Designing a minibinder against a bacterial mismatch-specific DNA glycosylase

The target, a mismatch-specific DNA glycosylase: MLPDLLKPNLKIVFCGTAAGSVSAKRGFYYAGPGNKFYPILHKVGLTPYQLKPNEFSKLLKFSIGLTDIVKNESGSDDSLNNSAFDVESFKEKINRYGPKIVAFNGKKAAAWALGKKGRTGKVEYGISDKKIKGAQVIVLPSTSGAANGYWDERKWIELAELFDKS

The starting binder: VPKRRSDYTPEQLARYDAYLAWVARRRAAGRRVPGDGPLSLAEFYEFLDNLDEGWYRRLARRRR

Predicted complex (target, then binder):
Amino acid sequence: MLPDLLKPNLKIVFCGTAAGSVSAKRGFYYAGPGNKFYPILHKVGLTPYQLKPNEFSKLLKFSIGLTDIVKNESGSDDSLNNSAFDVESFKEKINRYGPKIVAFNGKKAAAWALGKKGRTGKVEYGISDKKIKGAQVIVLPSTSGAANGYWDERKWIELAELFDKS
Amino acid sequence: VPKRRSDYTPEQLARYDAYLAWVARRRAAGRRVPGDGPLSLAEFYEFLDNLDEGWYRRLARRRR
């Protein structure tokens, strides 16, 4: 399990479903092979260069935080128990820290957080008309290697534009 | 505490150059950067390595 990377008044908090097995073992967010998180942050201009997974704590210096909906389990989205999705704890963190944007890395986390009970077919990619505790919400294609067939950088570009306005 | 460019690795210097380019692009677009940049080489690595946001704000204020 990975600790939250949060402080008050961040511009973006990224929220995934849960740490993948490789990430949990290494102790770094998005550290699995083929994960596009660090490359895409650099490519869209949220960081000045590509960070390595072991440098994830430096994201706070760029006003970026990290959390997951599921903090007590790890693995692929298919392997998680529905009882592990603690949406109220997540919302409490967003209320406490007050980020401007909550960016979901994948539809699964968003489907839980937006009251769809994990039903990804009820969630669209892109900027949501819903807010979470005053934070703007965007749903992004997952950076996981398992999601390569759904990869689309354009929503990540929309995030960078939203970040620049905030 | 490094004080000269020779105290930095080639990777650190390349990252600083990327940071300067990033600051230039954001400022040209009318956008903000940490510390209302650009930071000097030493200030940039102090900022990255220091988790205390208050120290960062003190540096930014001194440059005003």

Every structure and outcome here is a computed prediction, with nothing measured in an assay.

The first mutant, F47->A in the binder's second helix, underperforms the starting design in silico. F47 lies against the target's K61 and makes a backbone hydrogen bond with it. Alanine keeps neither contact, the binder shifts, and neighboring L48 loses the target's K58 and F62. A large side chain here probably helps seat the helix.

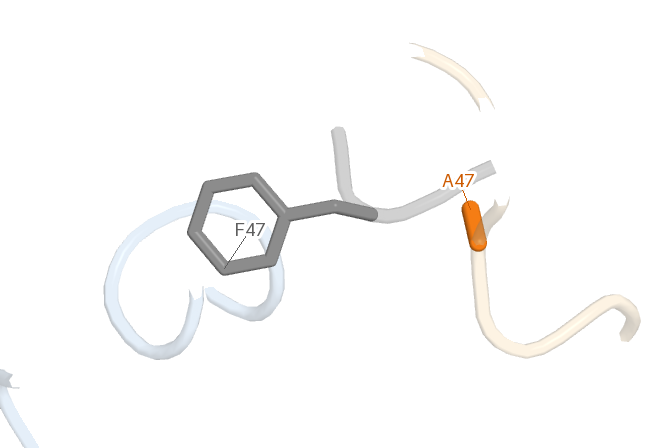
F47->A with the old binder laid onto the new pose, the old side chain gray and the new one orange; target residues, blue in these close-ups, are too distant to appear. Each close-up shows one of several predicted models, with close polar atoms joined by dashes; the discussion ignores those that don't recur across predictions.

With F47->W, the binder is more likely to bind, by the model. Tryptophan keeps both contacts with the target's K61 and also reaches F62, while binder L48 now packs against target K58. The larger ring seems to cover more of the greasy surface offered by a lysine stem and a phenylalanine. This mutant becomes the parent, the design that later swaps build on.

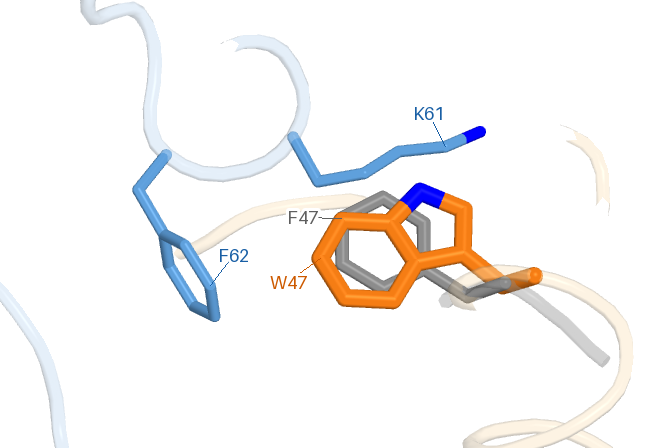
F47->W beside target K61 and F62.

Together, R25->E, R31->K and D52->N underperform badly in silico. The model cannot place this mutant with confidence. Of the three original residues, only R31, in a loop, holds the target, touching D164 and hydrogen bonding to its backbone, but no single swap can be blamed.

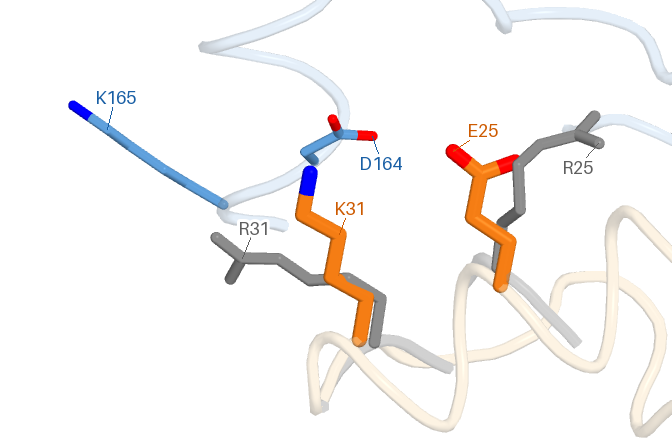
R31->K and R25->E laid onto the parent's pose, near target D164 and K165.

The mutant with A18->H, Y19->L and R31->H is far less likely to bind, by the model. In the first helix, A18 sits snugly on the target's Y49, whereas histidine only grazes it, perhaps for lack of room. L19 settles against target P48 and H31 preserves the contacts with D164, but binder L48 loses target F62.

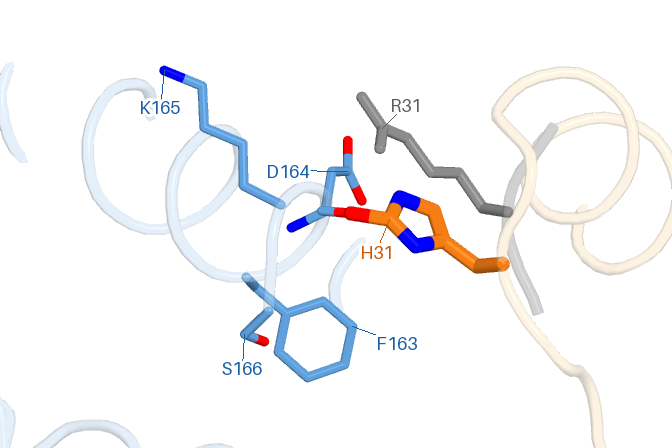
R31->H beside target F163, D164, K165 and S166.

Combining R15->F, W22->I and R31->K also falls far short in silico, leaving no reliable pose. In the parent, R15 rests on the target's Y49 and forms a salt bridge with E55. W22 covers target P48 and F62 and hydrogen bonds to the backbone of G45. The replacements have no polar side-chain groups to make those bonds, a plausible cause.

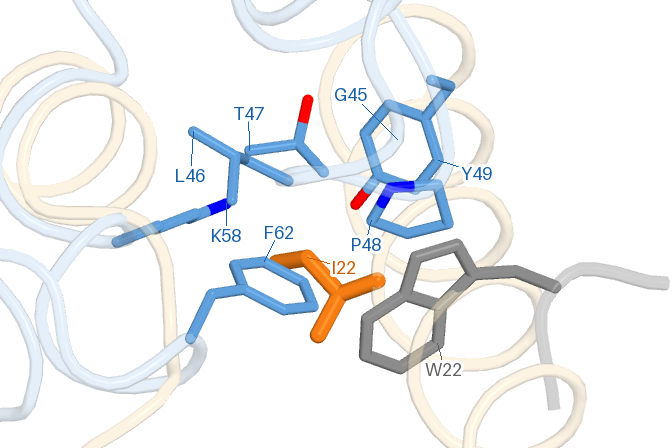
W22->I laid onto the parent's pose, among target G45, P48, Y49 and F62.

R15->E, R31->D and L51->D make binding less likely, by the model. E15 stays on the target's Y49 but cannot pair with the similarly charged E55. D31 trades target D164 for a salt bridge with K11, and D51 gives up leucine's packing on target S57 and K61. Binder D49 also loses its salt bridge to target K58.

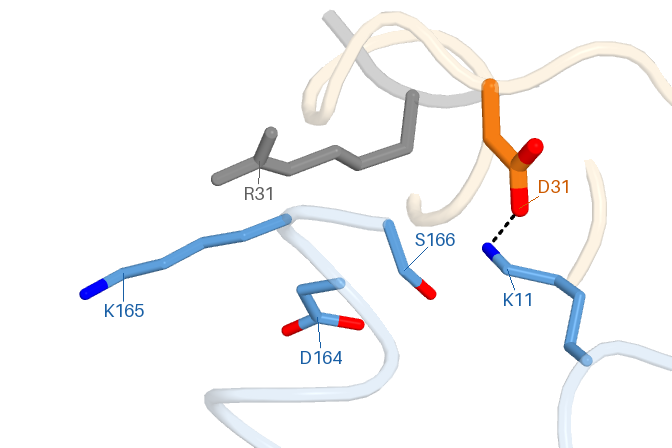
R31->D near target K11 and D164.

F44->L, in the second helix, performs about the same as the parent in silico. Leucine loses phenylalanine's contact with the target's Y49, as does binder A18, while R15 gains a hydrogen bond to the backbone of target Q50. The ring appears dispensable, though the parent keeps it.

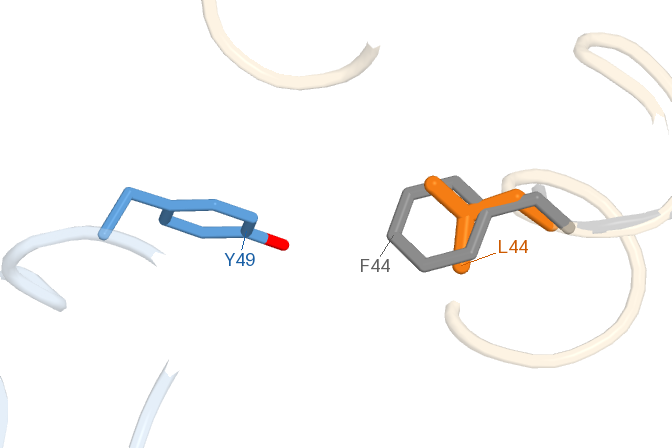
F44->L near target Y49.

A mutant carrying E11->Y, R26->S and N50->T underperforms by a wide margin in silico. Two salt bridges vanish from the first helix, E11 with the target's K52 and R26 with its D164, and the binder moves. T50 gains a backbone hydrogen bond to target K61 and R31 a salt bridge to D164, apparently too little to compensate.

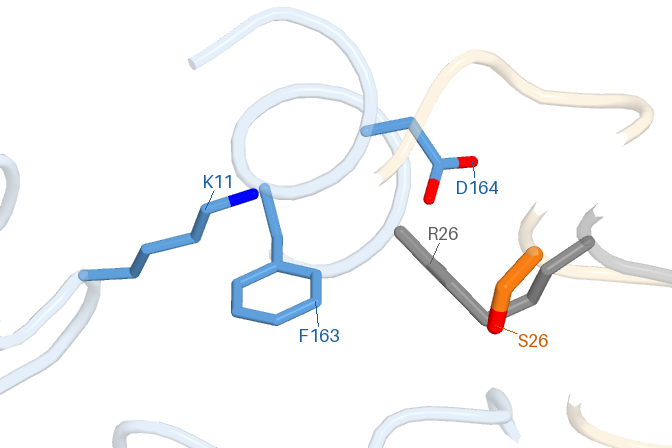
R26->S near target K11, F163 and D164.

L51->R leaves the binder about as likely to bind, by the model, and is not kept. Leucine in this loop leans on the target's S57 and K61, while arginine only brushes K61, so that packing seems to matter little.

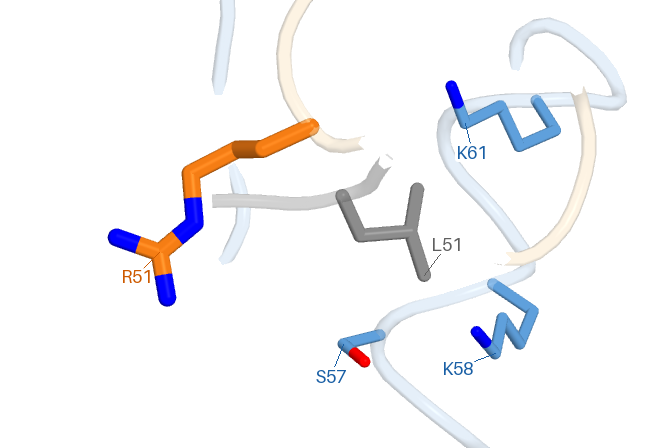
L51->R near target S57, K58 and K61.

In silico, N50->H underperforms the parent. Histidine turns a faint contact with the target's K61 into a backbone hydrogen bond, but binder A18 comes off target Y49. The contacts do not clearly explain the decline.

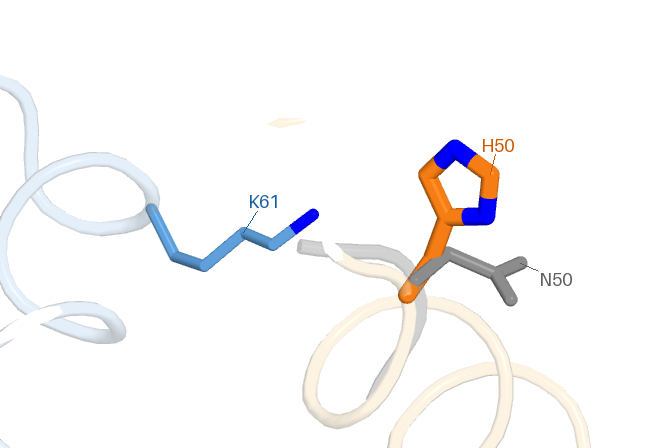
N50->H beside target K61.

The trio T9->S, R31->K and Y56->D outperforms the parent in silico. K31 replaces arginine's hydrogen bond to the backbone of the target's D164 with a salt bridge, a natural fit for lysine. Positions 9 and 56 have no steady target contact before or after. The binder also shifts, pairing D52 with target K7 and bringing W55 to target D4 and S57, so the credit cannot be assigned. All three carry forward. R31->K was also in two much poorer mutants, which suggests their other swaps did the damage.

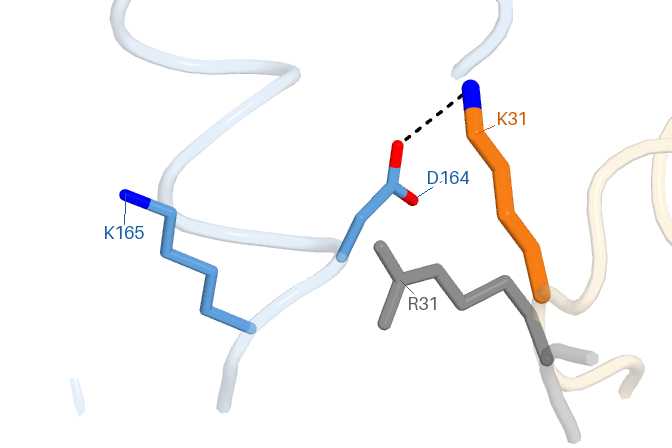
R31->K beside target D164 and K165.

With A18->E, R26->L and E53->M, binding is less likely, by the model. E18 stays on the target's Y49 and adds a hydrogen bond to H42, but uncharged L26 forfeits the salt bridge to D164. Position 53 has no steady contact either way. The pose changes, bringing binder R15 near target K58, where like charges may repel.

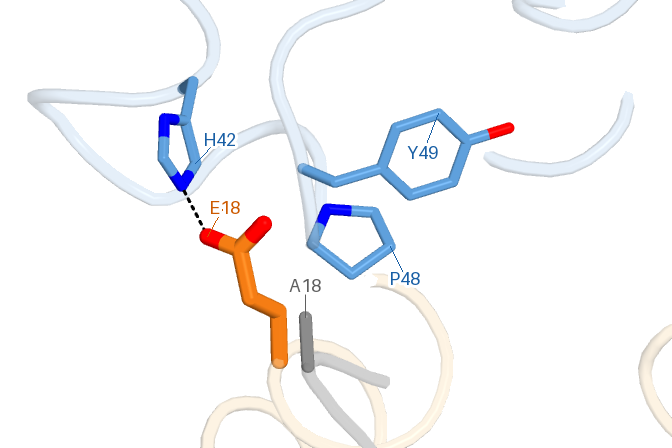
A18->E beside target H42, P48 and Y49.

R15->Y, N50->Q and R63->H underperform as a set in silico. Tyrosine still lies on the target's Y49 but loses the E55 salt bridge, and binder K31 loses its bridge to target D164. Q50 keeps the backbone bond to target K61 and H63 reaches target G27 and F28, yet the lost charge pairs may count for more.

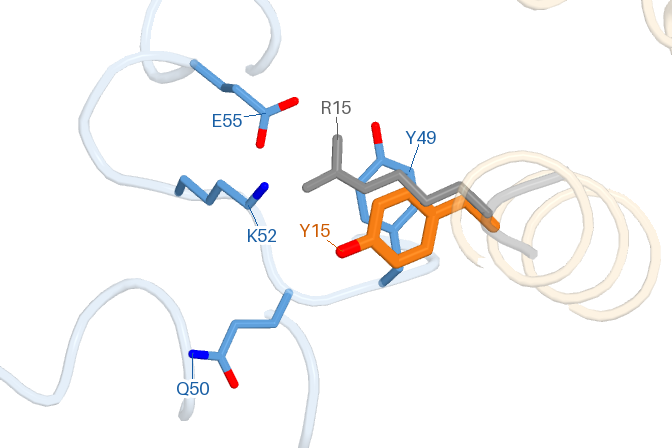
R15->Y near target Y49, K52 and E55.

The model rates L48->F, D52->R and R61->Q much less likely to bind. F48 still touches the target's K58 and F62, but loses leucine's backbone hydrogen bond to K58 and its packing on K61. Reversing the charge at 52 breaks the salt bridge with target K7, and the binder shifts. Binder position 61 has no steady contact in either form.

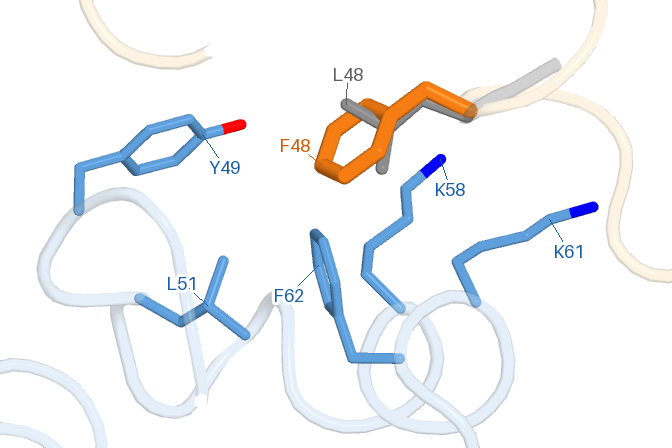
L48->F among target Y49, K58, K61 and F62.

The mutant with K3->R, W47->F and D56->T underperforms in silico. Positions 3 and 56 stay clear of the target. Returning to phenylalanine drops the contact with target F62, and binder L48 no longer packs on target K58. This mirrors the earlier single swap and supports tryptophan at 47.

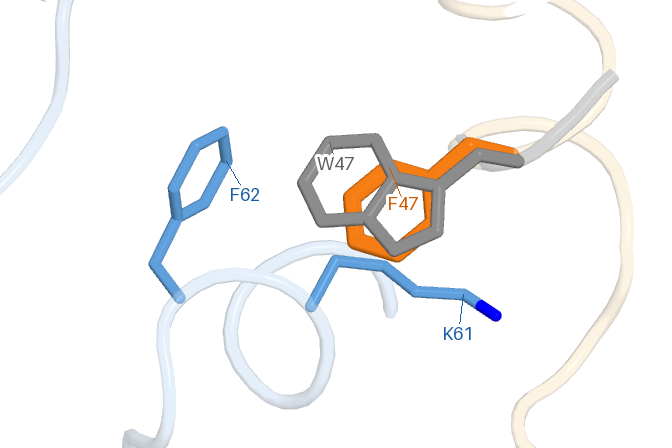
W47->F beside target K61 and F62.

W47->D, D49->Y and D52->E lower the chance of binding, by the model. Aspartate, short and charged, keeps none of tryptophan's contacts with the target's K61 and F62. The new tyrosine exchanges a salt bridge to target K58 for packing on L5, and E52 loses target K7. As with alanine at 47, the binder shifts and its L48 leaves target F62.

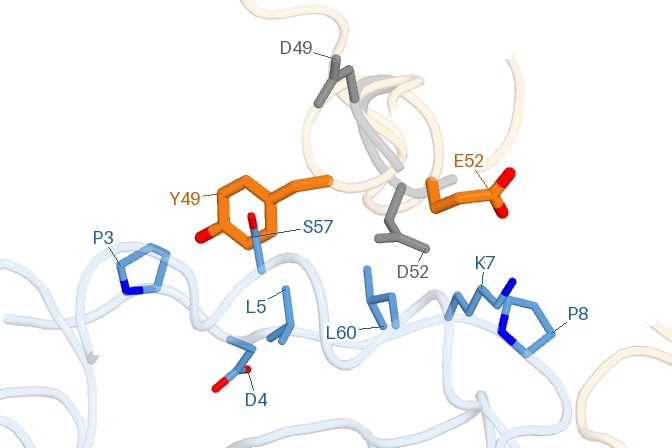
D49->Y and D52->E with the old binder laid onto the new pose, near target L5, K7, S57 and L60.

G35->I, L51->P and W55->V together outperform the parent in silico. I35 has no steady target contact, and P51, like leucine, only skims the target's K61. V55 gives up tryptophan's contacts with target D4, L5, S57 and L60. The binder resettles, losing the bridge from D52 to target K7, while its third helix gains two: E53 to K7 and D56 to K61. These may explain the gain, though no swap is isolated. This is the new parent.

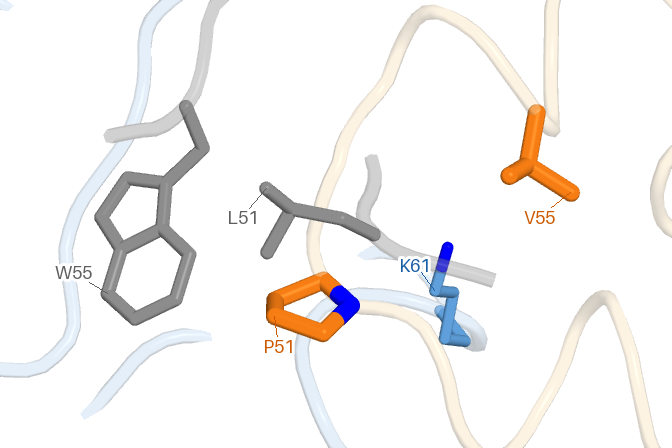
W55->V and L51->P with the old binder laid onto the new pose, near target K61.

P51->T underperforms sharply in silico, and the model finds no trustworthy pose. Proline hardly touches the target's K61, so contacts do not explain this. Its rigidity may shape the loop in this parent, although earlier designs managed with leucine or arginine.

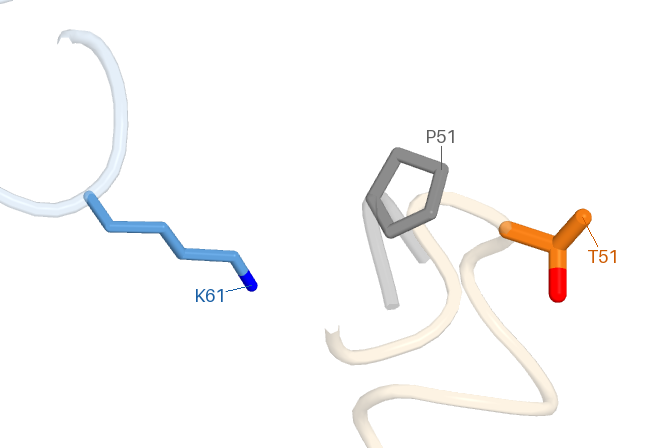
P51->T laid onto the parent's pose, near target K61.

The best design overall carries T9->S, R31->K, G35->I, F47->W, L51->P, W55->V and Y56->D. It far outperforms the start in silico, with a confidently predicted interface.

Its sequence: VPKRRSDYSPEQLARYDAYLAWVARRRAAGKRVPIDGPLSLAEFYEWLDNPDEGVDRRLARRRR

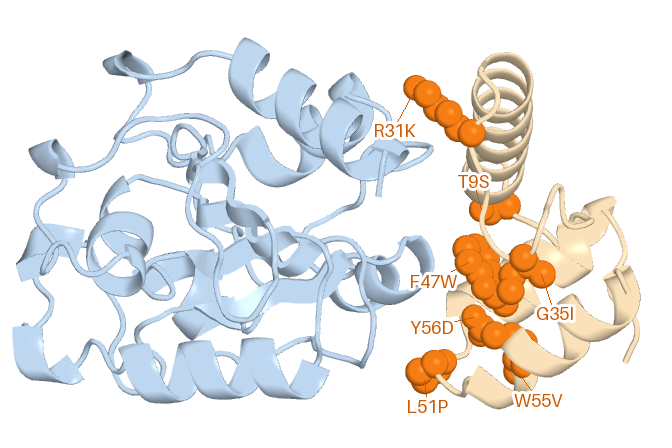
The final complex, with the target pale blue, the binder pale orange and the changed side chains as orange spheres.

The predictions favor a binder that covers the target's P48, Y49, K61 and F62 with nonpolar groups. The clearest preference is tryptophan at binder position 47, ahead of phenylalanine and then alanine. W22 and L48 join it on target F62, while small A18 sits on target Y49. Around that core, they favor complementary charges: binder R15 for target E55, R26 and K31 for D164, and acidic E11, D49, E53 and D56 for the target's K52, K58, K7 and K61, respectively. Most of these preferences rest on grouped swaps and are less certain.

The model disfavors shrinking position 47, histidine at 50 and, in the final design, threonine in place of P51. Mutants that enlarge A18 or remove the positive charge at 15 or 26 also fare worse, though always alongside other swaps.